The binder covered a patch of Acinetobacter phosphohistidine phosphatase made mostly of strands and loops, where arginines and a glutamate lay alongside tyrosines and an isoleucine. All structures here were predicted, and the binding changes came from a computational model judging those interfaces, not from measurements.

Target: MPNKKRLSVGDPVVYQNDLYPAYHNIGVVTEVSTNTLQVLWDKEQQPRIERLDRVRKAKANEVQAQCRIL

Starting 90-residue minibinder: SSEEVKLLMKEIKNAYQQASKLKGKAKSEEQLISVERFMDRLEDYYILLIEAGKSDNKELSEIISKIIKIQRENDMEKLIKEFEKEANSQ

This is the structural model for those sequences.
Amino acid sequence: MPNKKRLSVGDPVVYQNDLYPAYHNIGVVTEVSTNTLQVLWDKEQQPRIERLDRVRKAKANEVQAQCRIL
Amino acid sequence: SSEEVKLLMKEIKNAYQQASKLKGKAKSEEQLISVERFMDRLEDYYILLIEAGKSDNKELSEIISKIIKIQRENDMEKLIKEFEKEANSQ
């Protein structure tokens, strides 16, 4: 498998800590493919294709806050 | 579809240059973040297209290419409208 940590449709995600430090939105995985995801980011109208290595599963405190916490 | 991928990669390079010009015109932190995020996405799209060109699964590669084309066009349009919206409100 090309991804060490599997994400599933419905999983809450945020960008990896080293990306976009001023972007705090949380997203939800809407589709999973071999090397890619589609993620519907909060406040956006359409899912986006993302590389698997650009996101991580949101932590419990981030889900509770509905916001990325660095 | 090799020619379509090459055209799309050229379009991504052109969009990157256009976004760089918009970055110099950013008037707010929100605009700057939006442009920088878009530029980083263009880099990811470029890498994804290179990987798609190497894939044995040509049907999946074509689907990915079509999604990237649509997303890039929508992202650029949204970014331009965001910049025009602030200019008009001044």
């Amino acid at each position: 498998m090309p991804n060490k940590k599997r994400l599933s449709v419905g999983d809450p995600v945020v960008y990896q800590n080293d990306l976009y430090p001023a972007y705090h939105n949380i997203g939800v995985v809407t589709e999973v493919s071999t090397n890619t995801l589609q993620v519907l980011w909060d406040k956006e109208q359409q899912p986006r294709i993302e590389r698997l290595d650009r996101v991580r599963k949101a932590k419990a405190n981030e889900v509770q806050a509905q916001c990325r916490i660095l | 579809s090799s020619e379509e991928v090459k055209l799309l990669m050229k379009e991504i390079k052109n969009a990157y240059q256009q976004a760089s010009k918009l970055k110099g015109k950013a008037k707010s932190e929100e605009q700057l973040i939006s442009v920088e995020r878009f530029m980083d996405r263009l880099e990811d799209y470029y890498i994804l297209l290179i990987e798609a060109g190497k894939s044995d699964n040509k049907e999946l590669s074509e689907i990915i290419s079509k999604i990237i084309k649509i997303q890039r066009e929508n992202d650029m349009e949204k970014l331009i409208k965001e910049f025009e919206k602030e200019a008009n409100s001044q």

Each variant was built on the parent sequence, meaning the best design up to that point. The starting design had no reliably predicted placement on the target.

## Variant 1: positions 71 and 75

The swaps p.Gln71Asn + p.Asp75Gly shortened two helix 3 residues whose contacts were unknown. The computed binding call was about the same, so the parent sequence stayed. Placement remained uncertain, leaving nothing to interpret.

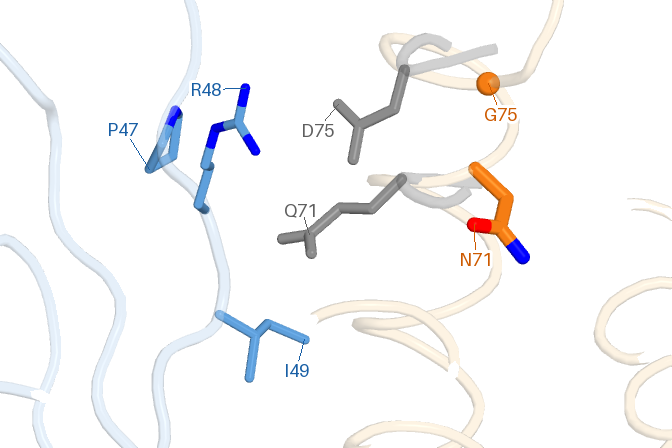
Binder p.Gln71Asn + p.Asp75Gly, with old side chains gray, new ones orange, and target Pro47, Arg48 and Ile49 blue. Here and below, any dashes link polar atoms that lie close in one sampled model; a bond that most other predictions lack is treated as absent in the text.

## Variant 2: positions 44 and 45

In helix 2, p.Asp44Glu + p.Tyr45Ile also replaced residues without assignable partners. Predicted affinity fell relative to the parent sequence. Neither design docked convincingly, so contacts could not explain why.

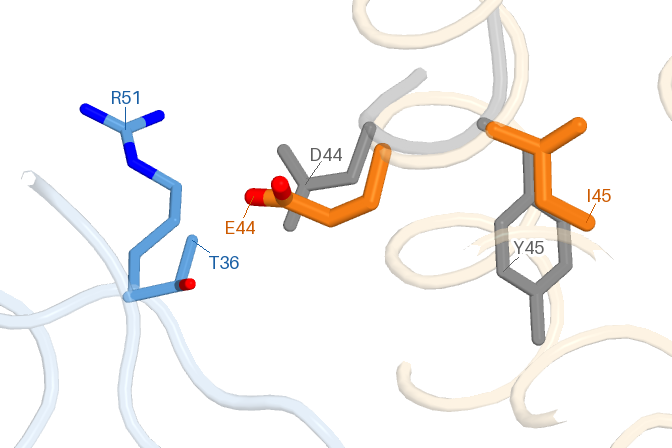
Binder p.Asp44Glu + p.Tyr45Ile with target Thr36 and Arg51, the old binder overlaid on the new pose.

## Variant 3: positions 40 and 71

With p.Asp40Ile + p.Gln71Glu, helix 2 lost an acid and helix 3 gained one, again with no known prior contacts. Modelled affinity rose, and this became the parent sequence. The binder now had a credible pose, with Ile40 against target Tyr20 and Glu71 lacking a consistent partner. A hydrophobic side chain plausibly suited that ring better than aspartate, though neither swap was tested alone.

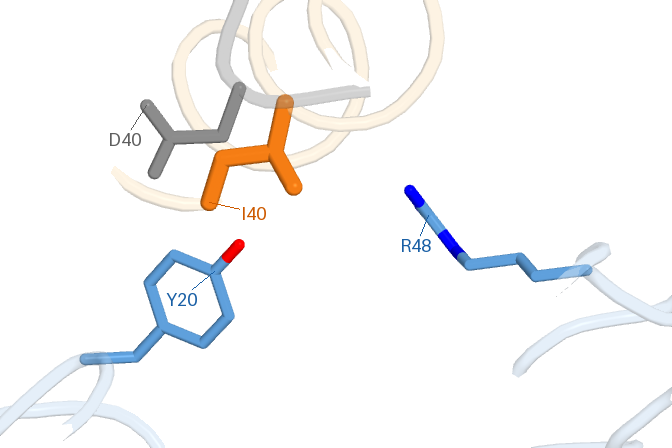
Binder p.Asp40Ile with target Tyr20 and Arg48, the old binder overlaid on the new pose.

## Variant 4: positions 37 and 85

Next came p.Arg37Asn + p.Lys85Arg. Arg37, in helix 2, had hydrogen-bonded to target Tyr15, Tyr23 and Arg48 and formed a salt bridge with target Glu44; Lys85, in helix 3, had no lasting contact. The model returned greatly impaired binding. The pose became unreliable, perhaps because this parent depended on Arg37's polar network.

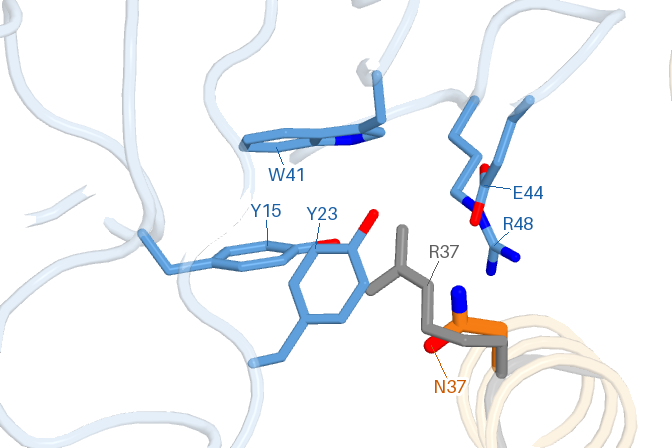
Binder p.Arg37Asn, overlaid on the earlier pose, with target Tyr15, Tyr23, Glu44 and Arg48.

## Variant 5: positions 47 and 60

Before p.Ile47Thr + p.Leu60Glu, binder Ile47 (helix 2) grazed target Arg51, and binder Leu60 (helix 3) had no regular partner. Predicted affinity improved, and both swaps were carried forward. Thr47 still grazed Arg51, while Glu60 brushed target Ser33 and Thr34, polar company that may have suited a carboxylate.

The pose also shifted. Binder Arg41 gained a salt bridge to target Glu50 and a hydrogen bond to the target Ile49 backbone, and binder Arg37 reached target Tyr20. These gains possibly outweighed contacts lost by binder Arg37, Lys66 and Ile70.

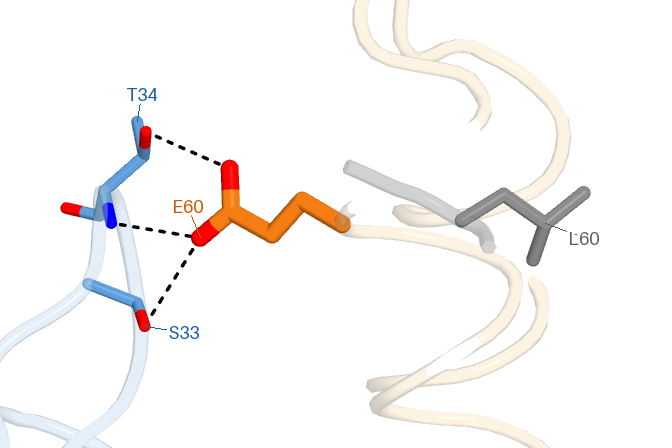
Binder p.Leu60Glu with target Ser33 and Thr34, the old binder overlaid on the new pose.

## Variant 6: positions 37 and 41

The binder was changed by p.Arg37Pro + p.Arg41His, both in helix 2. Arg37 had touched target Tyr20, Tyr23 and Glu44; Arg41 had spanned target Arg48, Ile49 and Glu50. A predicted impairment followed. Pro37 kept only Tyr20, and His41 hydrogen-bonded to target Tyr15, Arg48 and Glu50 but lost the backbone bond and salt bridge. Histidine's shorter reach or proline's strain on the helix could have been responsible.

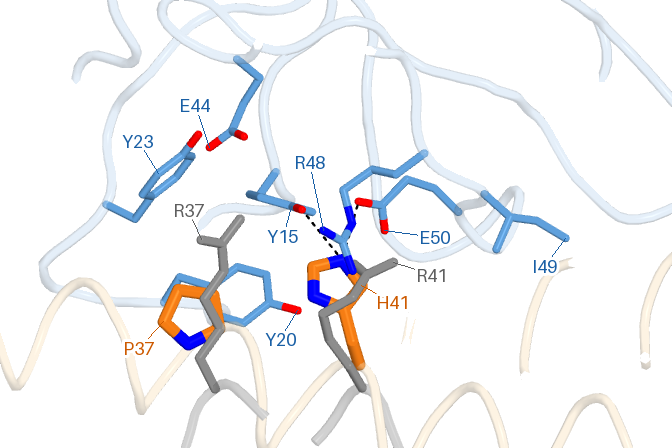
Binder p.Arg37Pro + p.Arg41His with target Tyr15, Tyr20, Arg48 and Glu50.

## Variant 7: positions 33 and 71

The pair p.Ile33Ala + p.Glu71Tyr replaced a helix 2 isoleucine that skimmed target Ala22 and a glutamate that now lay against target Arg48 and bonded to the Ile49 backbone. The computed call was a large loss. No dependable pose remained; a bulky ring may have been a poor substitute for the carboxylate.

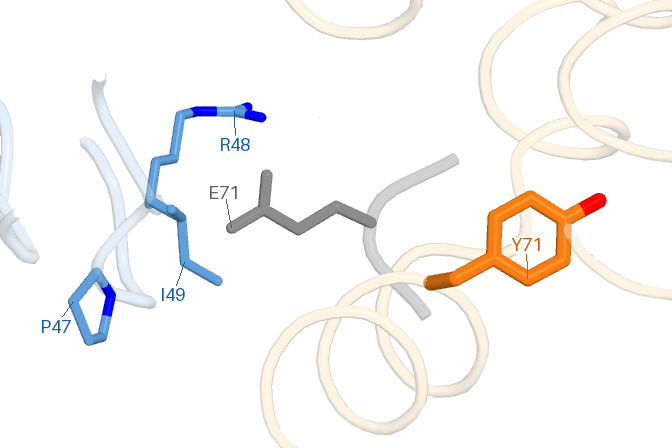
Binder p.Glu71Tyr with target Pro47, Arg48 and Ile49.

## Variant 8: positions 37 and 41

With p.Arg37Glu + p.Arg41Asn, the swaps fell on the arginines paired with target Glu44 and Glu50. Expected affinity dropped far below the parent's. Docking became uncertain, possibly because Glu37 faced another acid and Asn41 was too short to reach arginine's partners.

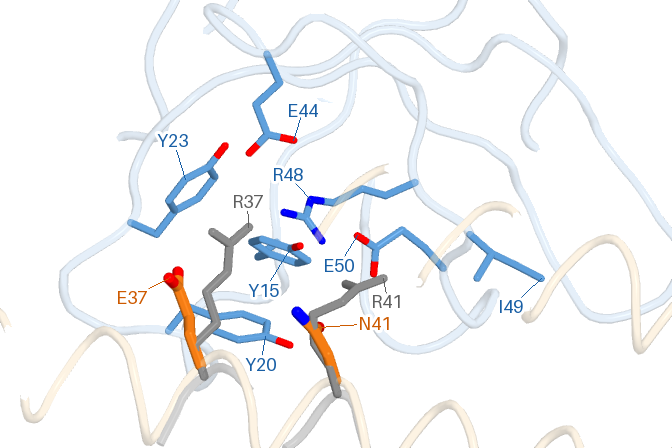
Binder p.Arg37Glu + p.Arg41Asn, overlaid on the earlier pose, with target Glu44, Arg48, Ile49 and Glu50.

## Variant 9: positions 37 and 71

The swaps p.Arg37Lys + p.Glu71Arg kept the positive charge by target Glu44 and reversed the charge touching target Arg48. With both in place, modelled affinity fell steeply. The binder could no longer be placed reliably, and repulsion between its Arg71 and target Arg48 was a likely contributor.

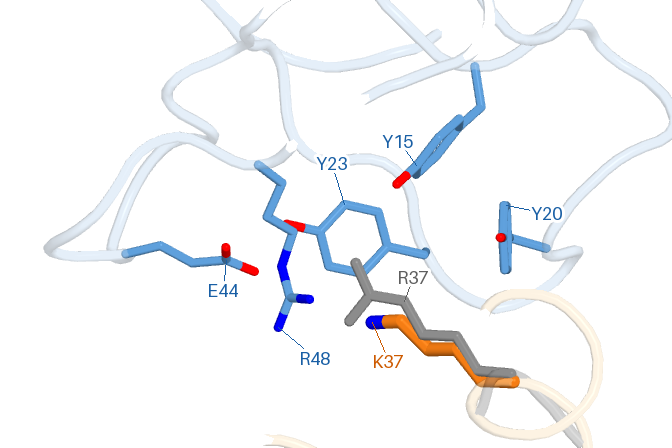
Binder p.Arg37Lys, overlaid on the earlier pose, with target Tyr20, Tyr23 and Glu44.

## Variant 10: positions 44 and 68

Before p.Asp44Met + p.Ile68Phe, binder Asp44 formed salt bridges with target Arg51 and Arg54, and binder Ile68 (helix 3) just reached target Ile49. The model reported much weaker binding. No trustworthy pose emerged. Methionine may have suited the charged patch poorly, or phenylalanine may have crowded the helices.

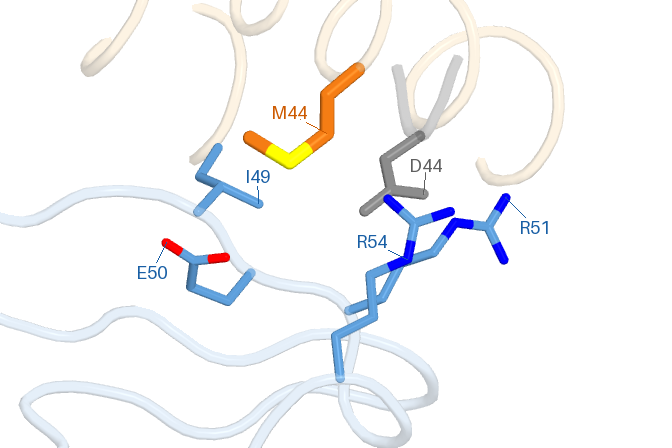
Binder p.Asp44Met with target Arg51 and Arg54.

## Variant 11: positions 37 and 44

The pair p.Arg37Phe + p.Asp44Gln replaced the arginine paired with target Glu44 and the aspartate paired with target Arg51 and Arg54. Predicted affinity was roughly maintained, and the parent sequence stayed. Phe37 rested against target Tyr20 and Tyr23, and Gln44 against Arg54. Either those salt bridges were dispensable or aromatic packing offset their loss.

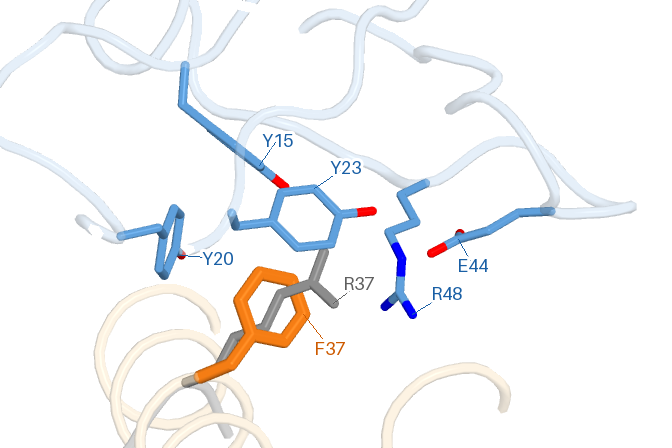
Binder p.Arg37Phe with target Tyr20 and Tyr23.

## Variant 12: positions 41 and 71

Here p.Arg41Gln + p.Glu71Ser changed two residues that hydrogen-bonded to the target Ile49 backbone. What followed was weaker predicted binding. Gln41 bonded to target Tyr15 and Glu50, while Ser71 found no stable partner. Neither reached that backbone, suggesting that side-chain length mattered.

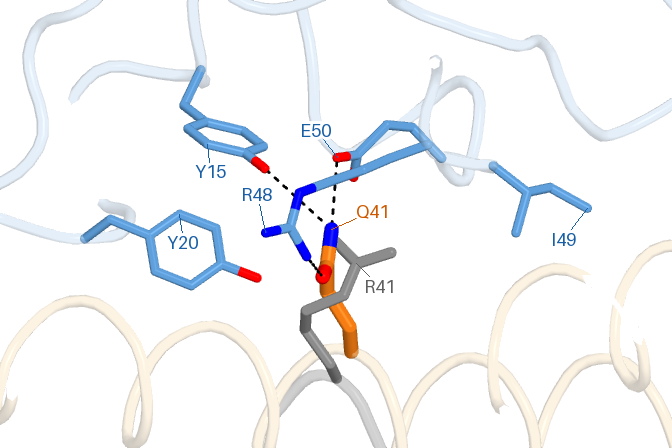
Binder p.Arg41Gln with target Tyr15, Ile49 and Glu50.

## Variant 13: positions 37 and 71

The swaps p.Arg37Met + p.Glu71Tyr replaced the binder's charged partners for target Glu44 and Arg48. The model's call was a heavy loss. Met37 nestled among target Tyr15, Tyr20 and Tyr23, and Tyr71 bonded to the backbone of target Pro47 instead of Ile49. Binder Arg41 lost its Ile49 bond too, again pointing to that strand as an anchor.

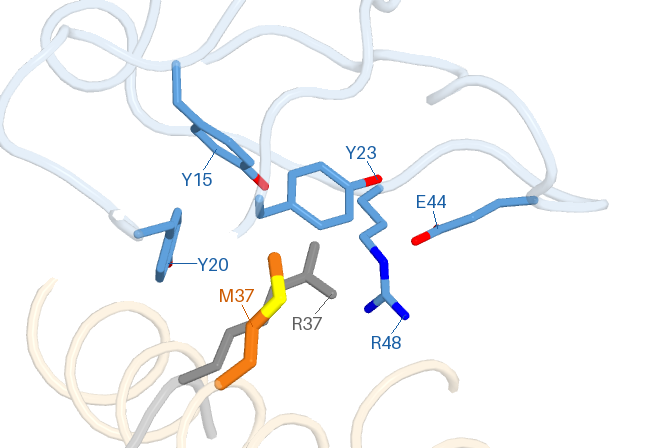
Binder p.Arg37Met with target Tyr15, Tyr20 and Tyr23.

## Variant 14: positions 37 and 48

Before p.Arg37Asn + p.Leu48Met, binder Arg37 touched target Tyr20, Tyr23 and Glu44, close to the like charge of target Arg48, and binder Leu48 (helix 2) sat on target Ile49 and Arg51. Predicted affinity rose sharply, making this the parent sequence.

Asn37 touched only Tyr20, but Met48 spread over target Thr36, Ile49, Glu50 and Arg51. Binder Tyr45 gained a hydrogen bond to target Arg48, and binder Thr47 and Glu60 packed more closely. Broader packing by flexible methionine and reduced repulsion may both have helped. Asn37 had fared badly in variant 4, with a different parent and companion swap, so it could not simply be credited.

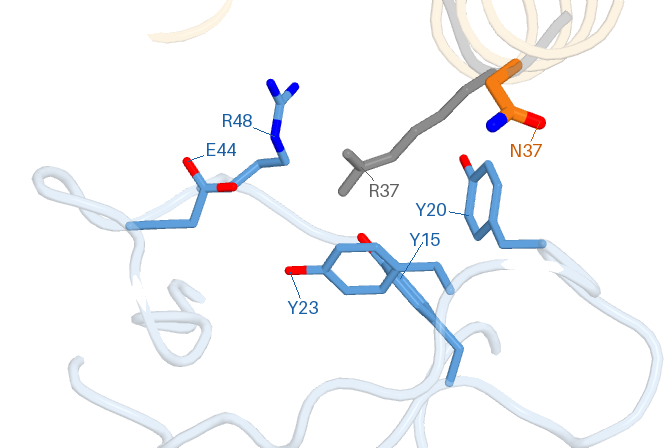
Binder p.Arg37Asn with target Tyr20, Tyr23, Glu44 and Arg48.

## Variant 15: positions 45 and 67

The pair p.Tyr45Gln + p.Ile67Val replaced the tyrosine bonded to target Arg48 and a helix 3 isoleucine resting on target Ile49. With these in the binder, computed affinity fell a long way. Val67 still touched Ile49, but Gln45 had no persistent contact and binder Arg41 lost its backbone bond. The smaller residues may have supported the pose less well.

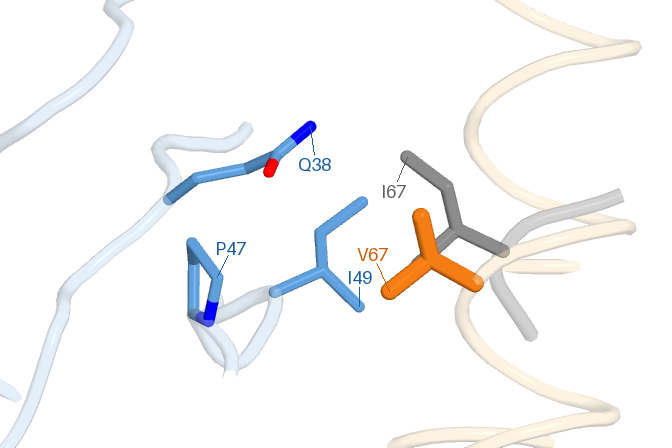
Binder p.Ile67Val with target Gln38, Pro47 and Ile49.

## Variant 16: positions 45 and 75

Both residues changed by p.Tyr45Asp + p.Asp75Tyr had held target Arg48, Tyr45 through a hydrogen bond and Asp75 through a salt bridge. The model gave severely impaired binding. Placement became doubtful despite unchanged net charge, suggesting that the location of each group mattered.

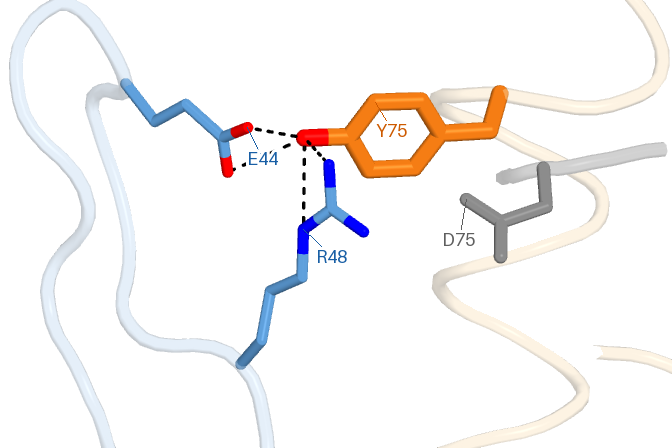
Binder p.Asp75Tyr with target Glu44 and Arg48.

## Variant 17: positions 41 and 67

The swaps p.Arg41Lys + p.Ile67Val replaced an arginine engaging target Tyr15, Arg48, Ile49 and Glu50, and the isoleucine on Ile49. Predicted affinity worsened greatly. In a different pose, Lys41 merely leaned on Ile49 and Val67 lost steady contact. Lysine probably could not reproduce arginine's branched hydrogen bonding, although Val67, shared with variant 15, was also suspect.

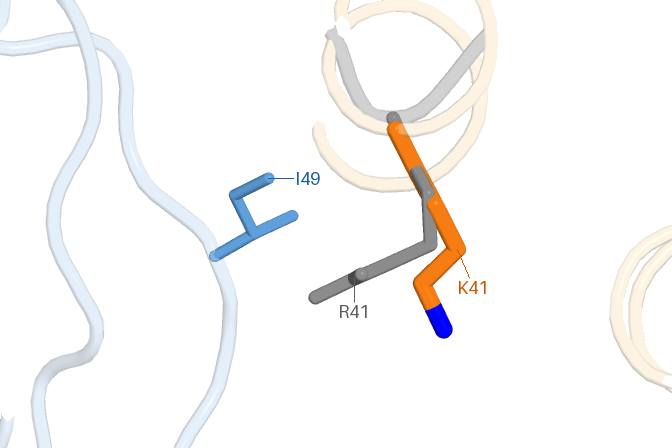
Binder p.Arg41Lys with target Ile49, the old binder overlaid on the new pose.

## The resulting design and the target's preferences

Variant 14 was the best overall, with far stronger predicted binding than the start. It carried p.Arg37Asn + p.Asp40Ile + p.Ile47Thr + p.Leu48Met + p.Leu60Glu + p.Gln71Glu.

Final sequence: SSEEVKLLMKEIKNAYQQASKLKGKAKSEEQLISVENFMIRLEDYYTMLIEAGKSDNKEESEIISKIIKIERENDMEKLIKEFEKEANSQ

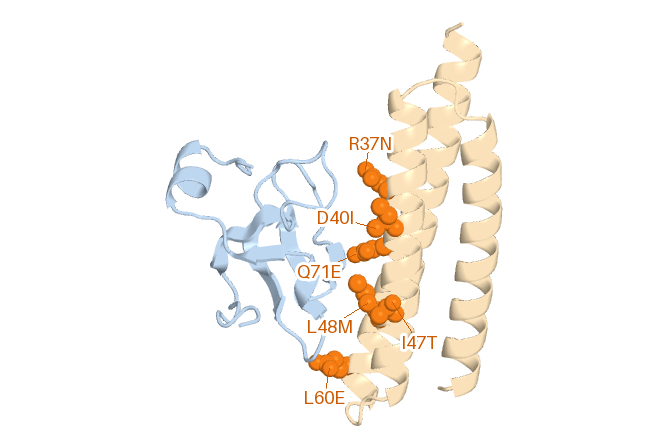
The final complex, with the target pale blue, the binder pale orange and side chains differing from the start as orange spheres.

The predictions favored a binder gripping the target strand from Arg48 to Arg51 with helices 2 and 3, though paired swaps left individual roles inferred. Long charged side chains, binder Arg41 and Glu71, reached the target Ile49 backbone while pairing with target Glu50 and Arg48, respectively. Hydrophobic binder Met48, Ile64 and Ile67 covered target Ile49, and binder Tyr45 and Asp75 offered target Arg48 a hydrogen bond and a negative charge.

Around that center, the favored design had hydrophobic Ile40 on target Tyr20, polar Glu60 by target Ser33 and Thr34, and Asp44 facing target Arg51 and Arg54, where glutamine was tolerated alongside Phe37. Binder position 37 did not always need a charge. The predictions argued against combinations that replaced the binder's Arg41, put a short, aromatic or positive residue at 71, shrank Tyr45 or Ile67, or exchanged the residues at 45 and 75.